# A nanobody against a Hymenobacter STAS domain-containing protein

The target, a STAS domain-containing protein from Hymenobacter: MNKPLTIHAGGHRGCLGLSLRGSCTTPADVAQLEQATRRLLASHPTRLWVDCQQLLEVSASGQRTLLRTESLARAAGVVCYWCGLSAHVLSQLATSGLQQLLQLRSAAEFEGPRYILPE

The starting nanobody, numbered sequentially rather than by an antibody scheme: QVQLQESGGGLVQAGSSLRLACAATGSTKGIRIMGWYRQAPGKQRGMVAIIAKEGLTLYADSVKGRFTISRDNAKNTVYLQMNSLKPEDTATYYCHALKRGSYYDNRPGDDYWGQGTQVTVSS

Structure prediction before any mutation:
């Protein structure tokens, strides 16, 4: 049973973050992630921290959207870090090689605003 | 420590084709992604196409079906075949390479950018 994607955003310039929760599998999920990313990038941060501890599932289109999100950040001169991906999601990314293309970190290495993190 | 040399830009009429090339030299071991971004005056830089070492490609929606990215891993060179060009494709096109350690290496990735090549499409 796939939980719809929800996104918690927070922080201030220089320390912005997203927390992704649920599944990134539908066109609506994909659009939501892109919209949230563009919104945060409009404030011109230097880094974007993405918490993935409760990201449960990514479809093929969801996987491409993670790479597109990093590309949007890169185009804006923003370094994007993906923190705390589960073993399950990492295995999904590994089938396409995408895990090598994202800047991965552990959950403990998240340097974004901690108040957006899951309890 | 990686240098990117772009070629192939120019002025063409709408409907024409161009082929961009970008050769990477220097410390090229570890380059995982190469690709093209573009920036028109007054606009933010946007992704056009990227290609991973393993062959995965991603395109901006505005260029799907018209542009094709390819990579020669032996030469560390990426190509962008641009067909059916439109005035909206007018921009400076920048080559990009992303050099990273292994998945388990916590070092930050290194982004390398070319100087840009102008593509101008007249109606």
């Amino acid at each position: 049973m796939n939980k719809p994607l929800t996104i918690h955003a927070g922080g201030h310039r220089g320390c912005l973050g997203l927390s992704l929760r649920g599944s990134c599998t539908t066109p609506a999920d994909v659009a939501q992630l892109e919209q949230a990313t563009r919104r945060l990038l409009a404030s011109h941060p230097t880094r974007l921290w993405v918490d993935c501890q409760q990201l449960l599932e990514v479809s093929a289109s969801g996987q491409r959207t993670l790479l597109r999100t990093e590309s949007l950040a890169r185009a804006a001169g923003v370094v994007c870090y993906w923190c705390g991906l589960s073993a399950h999601v990492l295995s999904q990314l590994a089938t396409s090689g995408l895990q090598q293309l994202l800047q991965l970190r552990s959950a403990a290495e998240f340097e974004g605003p901690r108040y957006i993190l899951p309890e | 420590q990686v240098q990117l040399q772009e070629s192939g830009g120019g002025l063409v009429q709408a409907g024409s084709s161009l082929r961009l090339a970008c050769a990477a030299t220097g410390s090229t071991k570890g380059i995982r992604i190469m690709g093209w971004y573009r920036q028109a005056p007054g606009k933010q830089r946007g992704m056009v196409a990227i290609i991973a070492k393993e062959g995965l490609t991603l395109y901006a929606d505005s260029v799907k079906g018209r542009f094709t990215i390819s990579r020669d891993n032996a030469k560390n060179t990426v190509y962008l075949q641009m067909n059916s060009l439109k005035p909206e494709d007018t921009a400076t096109y920048y080559c990009h390479a992303l050099k990273r350690g292994s998945y388990y290496d916590n070092r930050p990735g290194d982004d390398y950018w070319g100087q840009g090549t102008q593509v101008t499409v007249s109606s």

Every structure and every change in binding here comes from computation, not measurement.

## Across the three CDR loops

Step 1. Y to P at position 103 and D to S at position 105, both in CDR3: keep or toss?

Prediction: Keep; binding improves, and this becomes the working design. The binder's Y103 lies against target L90, Q99 and L104, whereas proline holds no steady contact. Serine grazes target R105, where aspartate had no lasting partner, and the pose shifts. Proline restricts the backbone and may settle the loop, but neither substitution can be credited alone.

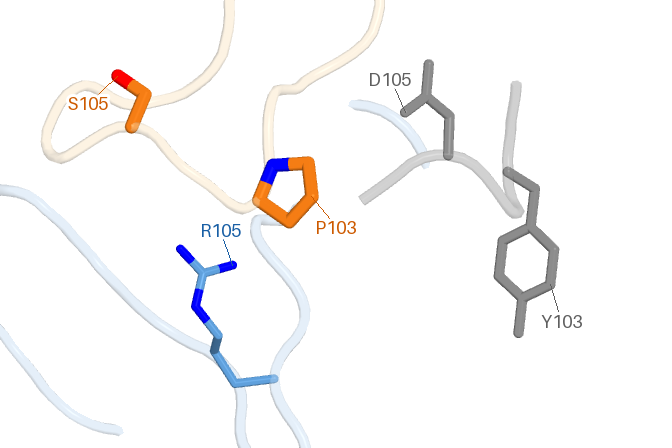
Y to P at 103 and D to S at 105 near target R105, with old side chains gray, new ones orange and target residues blue. The close-ups each come from a single predicted structure, whose polar contacts are dashed; only those that persist from model to model count as bonds in the text.

Step 2. Can you tell me whether L to W at position 56, in CDR2, improves affinity?

Prediction: No, affinity drops sharply, so leucine stays. It rests against target S96, while the tryptophan variant cannot be placed reliably on the target. The large, rigid ring may not fit here.

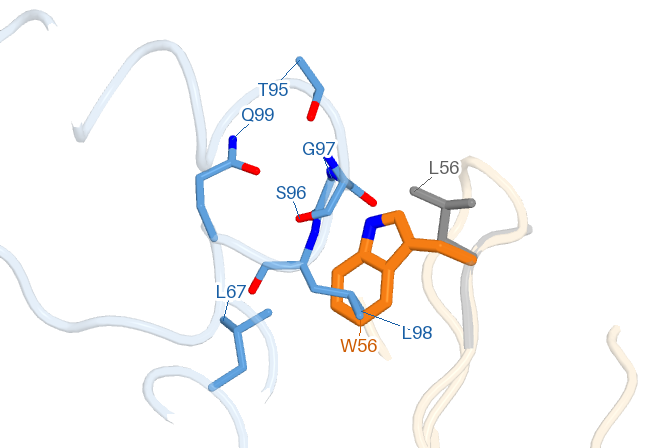
L to W at 56, laid onto the earlier pose, with target L67 and T95 to Q99.

Step 3. Does I to L at position 33, in CDR1, weaken the interaction?

Prediction: No, it tightens greatly, and L33 joins the working design. Isoleucine touches target Q100 and L101; leucine touches only L101. The pose shifts, bringing binder Y37 and W113 against target R74 and adding a backbone hydrogen bond between binder T57 and target R64. Moving the side chain's branch away from the backbone perhaps lets the whole binder seat better.

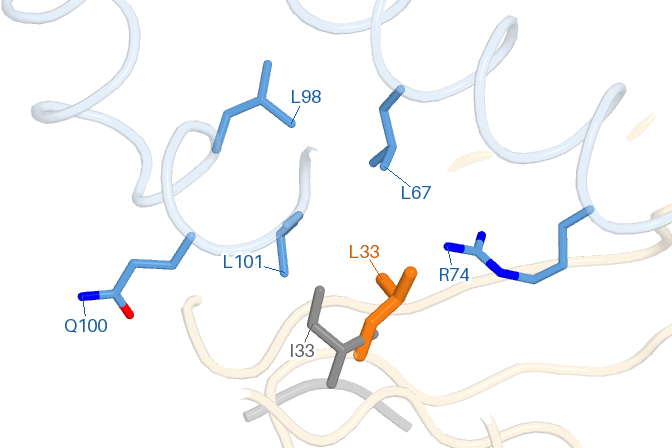
I to L at 33, with target L67, R74, L98, Q100 and L101.

Step 4. If the binder carried L to V at position 58, in CDR2, would binding get stronger?

Prediction: No, it would weaken, so leucine stays. Both side chains meet R64, L67 and R68 on a target helix. With valine, binder L33 and E54 gain contacts, but Y37 and H96 leave target R74, and T57 loses its hydrogen bond. The shorter side chain may force the binder to sit differently to reach the same patch.

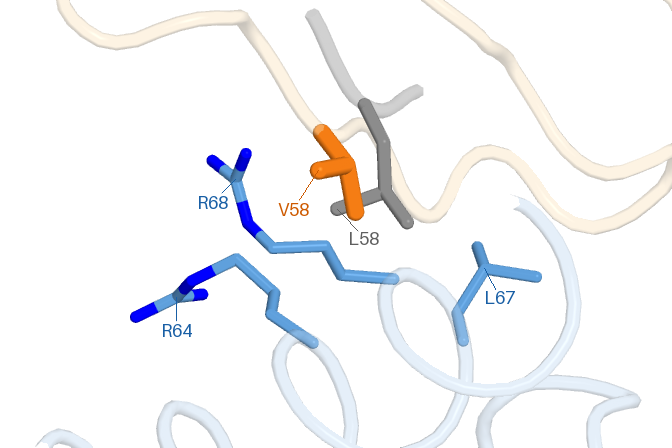
L to V at 58, with target R64, L67 and R68.

Step 5. L to I at position 98, in CDR3: keep or toss?

Prediction: Toss; binding worsens greatly. The binder's L98 leans on target L101, and with isoleucine no dependable binding arrangement emerges. These isomers are similarly hydrophobic, so shape is the likely cause.

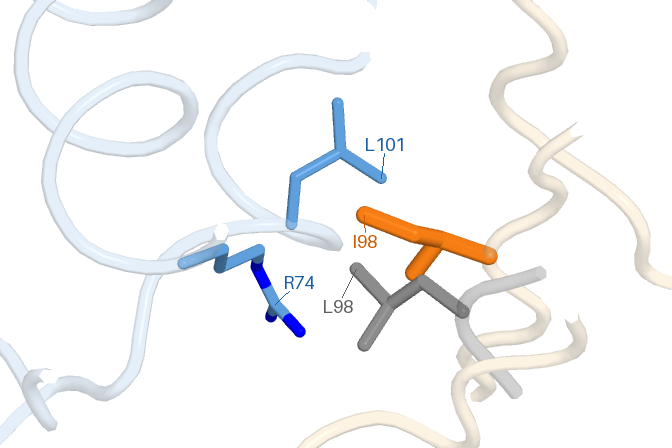
L to I at 98, with target R74 and L101.

## Along CDR2

Step 6. Would you say that Y to N at position 59 improves affinity?

Prediction: No, affinity drops, and tyrosine stays. The backbone hydrogen bond between binder Y59 and target R68 dwindles to a glancing contact. Binder Y37 and T57 also lose their partners, despite new contacts from E54, L56 and L98. Asparagine offers the same backbone atoms, so the ring may matter by holding them in place.

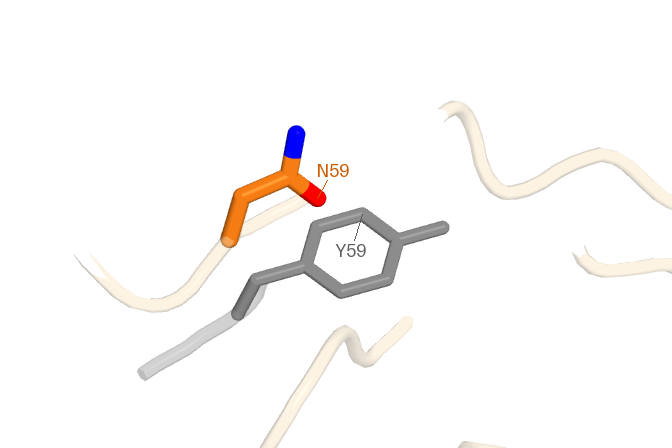
Y to N at 59, with no target residue close enough to draw.

Step 7. Does Y to F at position 59 weaken the interaction?

Prediction: No, it is essentially unaffected, and the working design retains tyrosine. Phenylalanine preserves the backbone hydrogen bond with target R68, and binder N106 gains one with target R105. Together with the asparagine result, this suggests that the ring matters and the hydroxyl is dispensable.

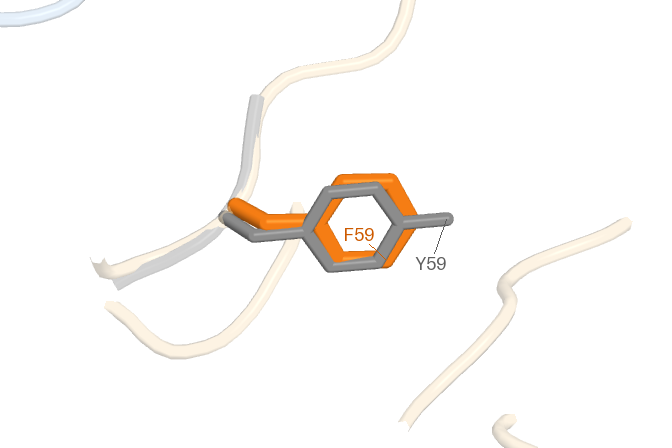
Y to F at 59, with no target residue near enough to show.

Step 8. With L to K at position 56, would binding get stronger?

Prediction: No, it would weaken greatly, so leucine stays. In the current pose it touches target R64, whereas lysine lies by S96 and G97. Binder I50 loses target L67 and Y37 loses R74, although N106 and D111 add contacts. A positive charge may be unwelcome beside R64; taken with tryptophan, the result suggests a preference for a moderately sized aliphatic side chain.

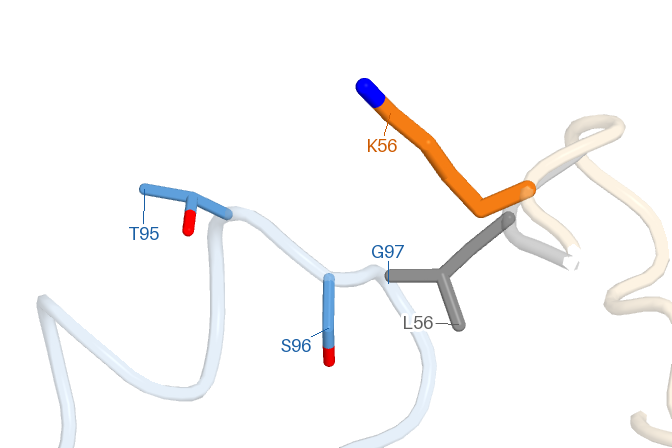
L to K at 56, with target T95, S96 and G97.

## Between CDR3 and CDR2

Step 9. P to W at position 103: keep or toss?

Prediction: Toss; binding worsens greatly. Proline skims target Q99, Q100, L102 and L104, and tryptophan only brushes Q100, L104 and R105. Binder Y37 loses target R74, and L58 loses R64. The added bulk buys no firm packing and may cost the loop the shape that proline imposes.

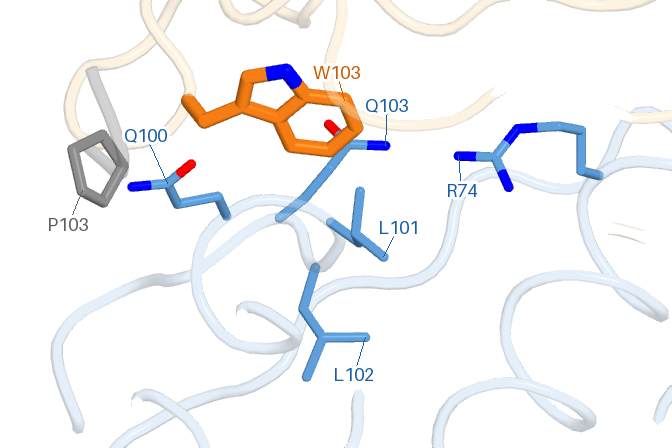
P to W at 103, with target R74 and Q100 to Q103.

Step 10. Can you tell me whether T to S at position 57, with L to R at position 58, improves affinity?

Prediction: No, affinity drops steeply, and both are discarded. Binder T57 has a backbone hydrogen bond with target R64, and L58 nestles against R64, L67 and R68. The variant's placement is too uncertain to assign contacts. Arginine between two target arginines could be repelled, though serine may share the blame.

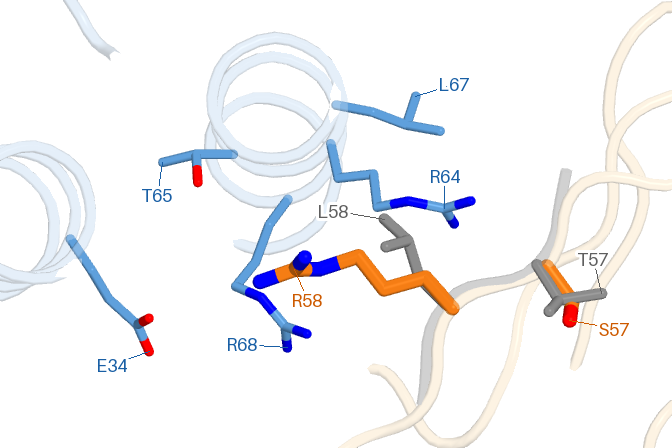
T to S at 57 and L to R at 58, laid onto the earlier pose, with target E34, R64, T65, L67 and R68.

Step 11. Does Y to D at position 59, with D to Q at position 111 in CDR3, weaken the interaction?

Prediction: Yes, severely, so neither is kept. The variant finds no trustworthy pose. One substitution removes the ring that seems to support the hydrogen bond with target R68; the other removes the charge behind binder D111's salt bridge to target R74. Either could be responsible.

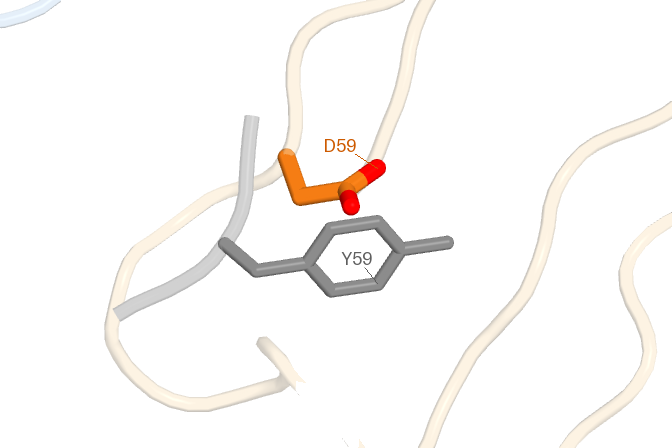
Y to D at 59, with no target residue within drawing range.

Step 12. If the binder carried A to L at position 52, in CDR2, would binding get stronger?

Prediction: Yes, it would, and L52 enters the working design. Alanine hardly reaches target L101, while leucine settles against target L67, G97 and L98, apparently filling a hydrophobic space. Binder R32 gains target Q100, and E54 gains S96 and G97. Binder Y37 lets go of target R74 and A75, and T57 loses its hydrogen bond, so those contacts appear expendable.

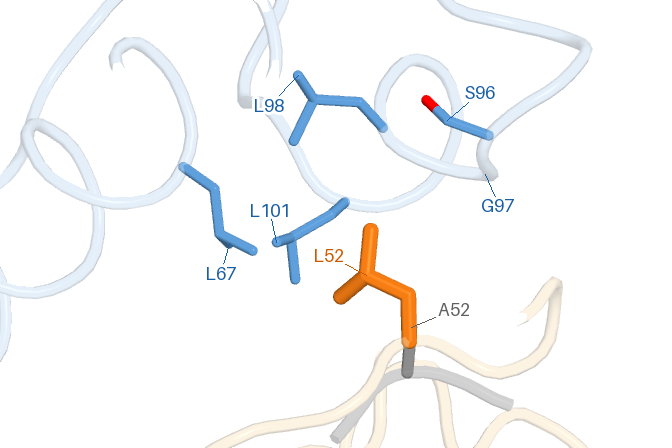
A to L at 52, with target L67, S96, G97, L98 and L101.

## CDR3 and CDR1

Step 13. L to I at position 98, now with L52 in place: keep or toss?

Prediction: Toss; binding again worsens greatly. The binder's leucine spans target R74 and L101, but isoleucine retains only R74. Binder L52 and E54 also lose target G97, and L56 loses L67. Leucine's shape seems necessary to reach target L101.

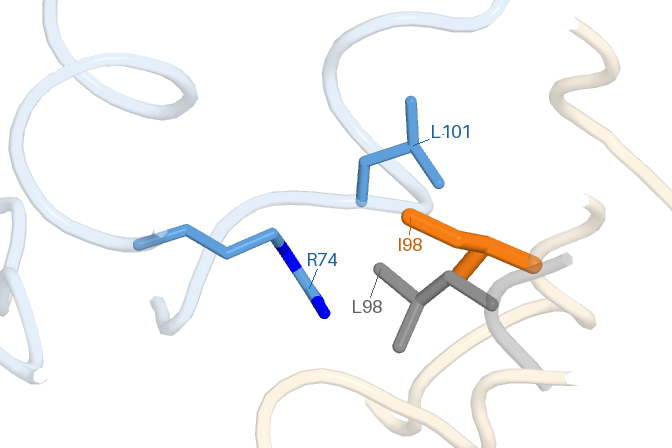
L to I at 98 in the updated design, with target R74 and L101.

Step 14. Would you say that S to L at position 105, with D to N at position 111, improves affinity?

Prediction: No, affinity drops sharply, and both are dropped. Binder S105's backbone hydrogen bond with target R105 and D111's salt bridge to target R74 both fade to faint contacts. Binder R32, L52 and L56 lose contacts too. Neutral asparagine cannot form a salt bridge, but its share of the damage cannot be separated from leucine's.

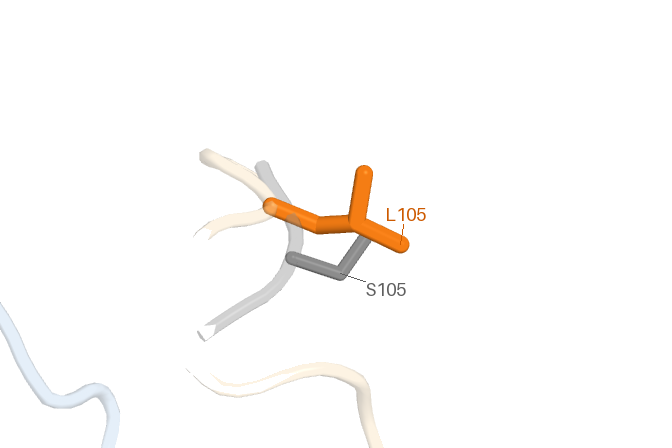
S to L at 105, with no target residue close enough to appear.

Step 15. Does R to V at position 32, in CDR1, weaken the interaction?

Prediction: No, it is essentially unaffected, and arginine stays. Valine still lies against target Q100 but lacks arginine's hydrogen bond to it, which suggests that bond adds little. Binder L98 also slips off target L101, so losing that contact may not fully explain step 13.

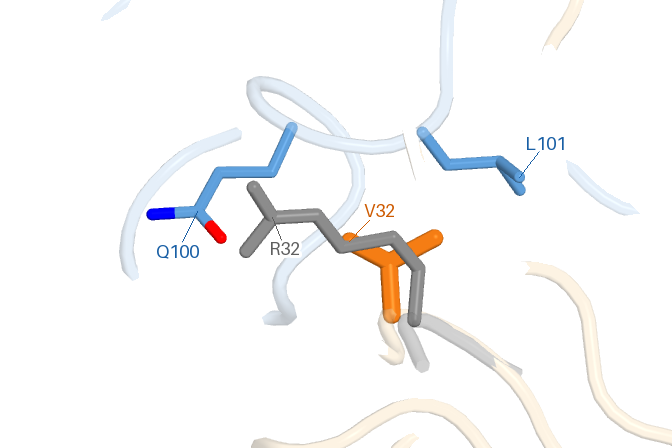
R to V at 32, with target Q100 and L101.

Step 16. With P to H at position 103, would binding get stronger?

Prediction: No, it would weaken, so proline stays. In this design, proline rests on target L104 and shares a backbone-to-backbone hydrogen bond with it. Histidine holds no lasting contact, and binder R100 loses target Q103, while L52 and L56 also shed contacts. As with tryptophan, a less constrained loop may sit poorly along the target's strand.

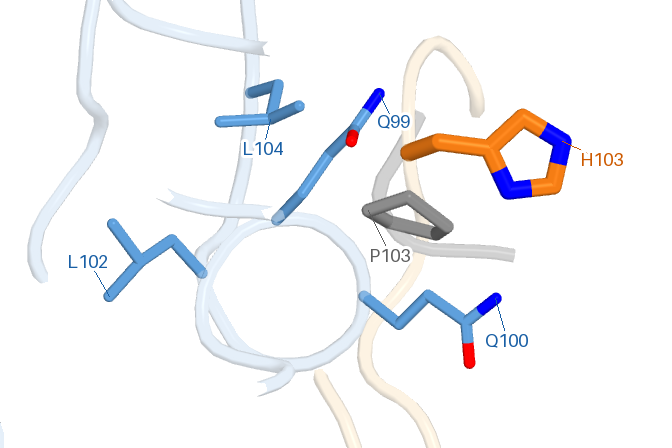
P to H at 103, with target Q99, Q100, L102 and L104.

## What this target wants from a binder

The best design overall comes from step 12, carrying L33, L52, P103 and S105. It is predicted to bind far better than the start, with a confidently modelled interface.

Its sequence: QVQLQESGGGLVQAGSSLRLACAATGSTKGIRLMGWYRQAPGKQRGMVAIILKEGLTLYADSVKGRFTISRDNAKNTVYLQMNSLKPEDTATYYCHALKRGSPYSNRPGDDYWGQGTQVTVSS

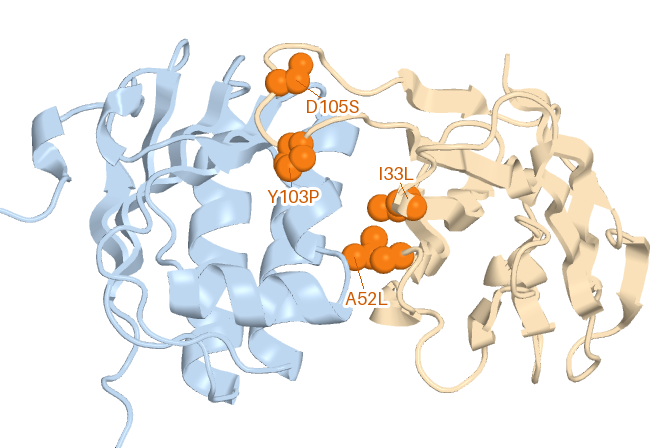
The whole final complex, target pale blue and binder pale orange, with side chains that differ from the start as orange spheres.

The predictions favor leucines against the target's helices. Binder L33 and L98 meet target L101, L52 covers target L67, G97 and L98, and L56 and L58 lie along the helix bearing L67. Shape counts as well as hydrophobicity: leucine outperforms isoleucine at 33 and 98, valine at 58 and alanine at 52.

Around that core, they favor an aromatic ring at binder 59, whose backbone bonds with target R68, and P103 with S105 along the target strand at L104 and R105. Aspartate at binder 111, paired with target R74, looks worth keeping, although it is only ever replaced alongside another substitution. Binder position 32 accepts arginine or valine.

The predictions argue against tryptophan or lysine at binder 56, tryptophan or histidine at 103, and small polar residues at 59. More tentatively, they discourage added positive charge facing target R64 and R68.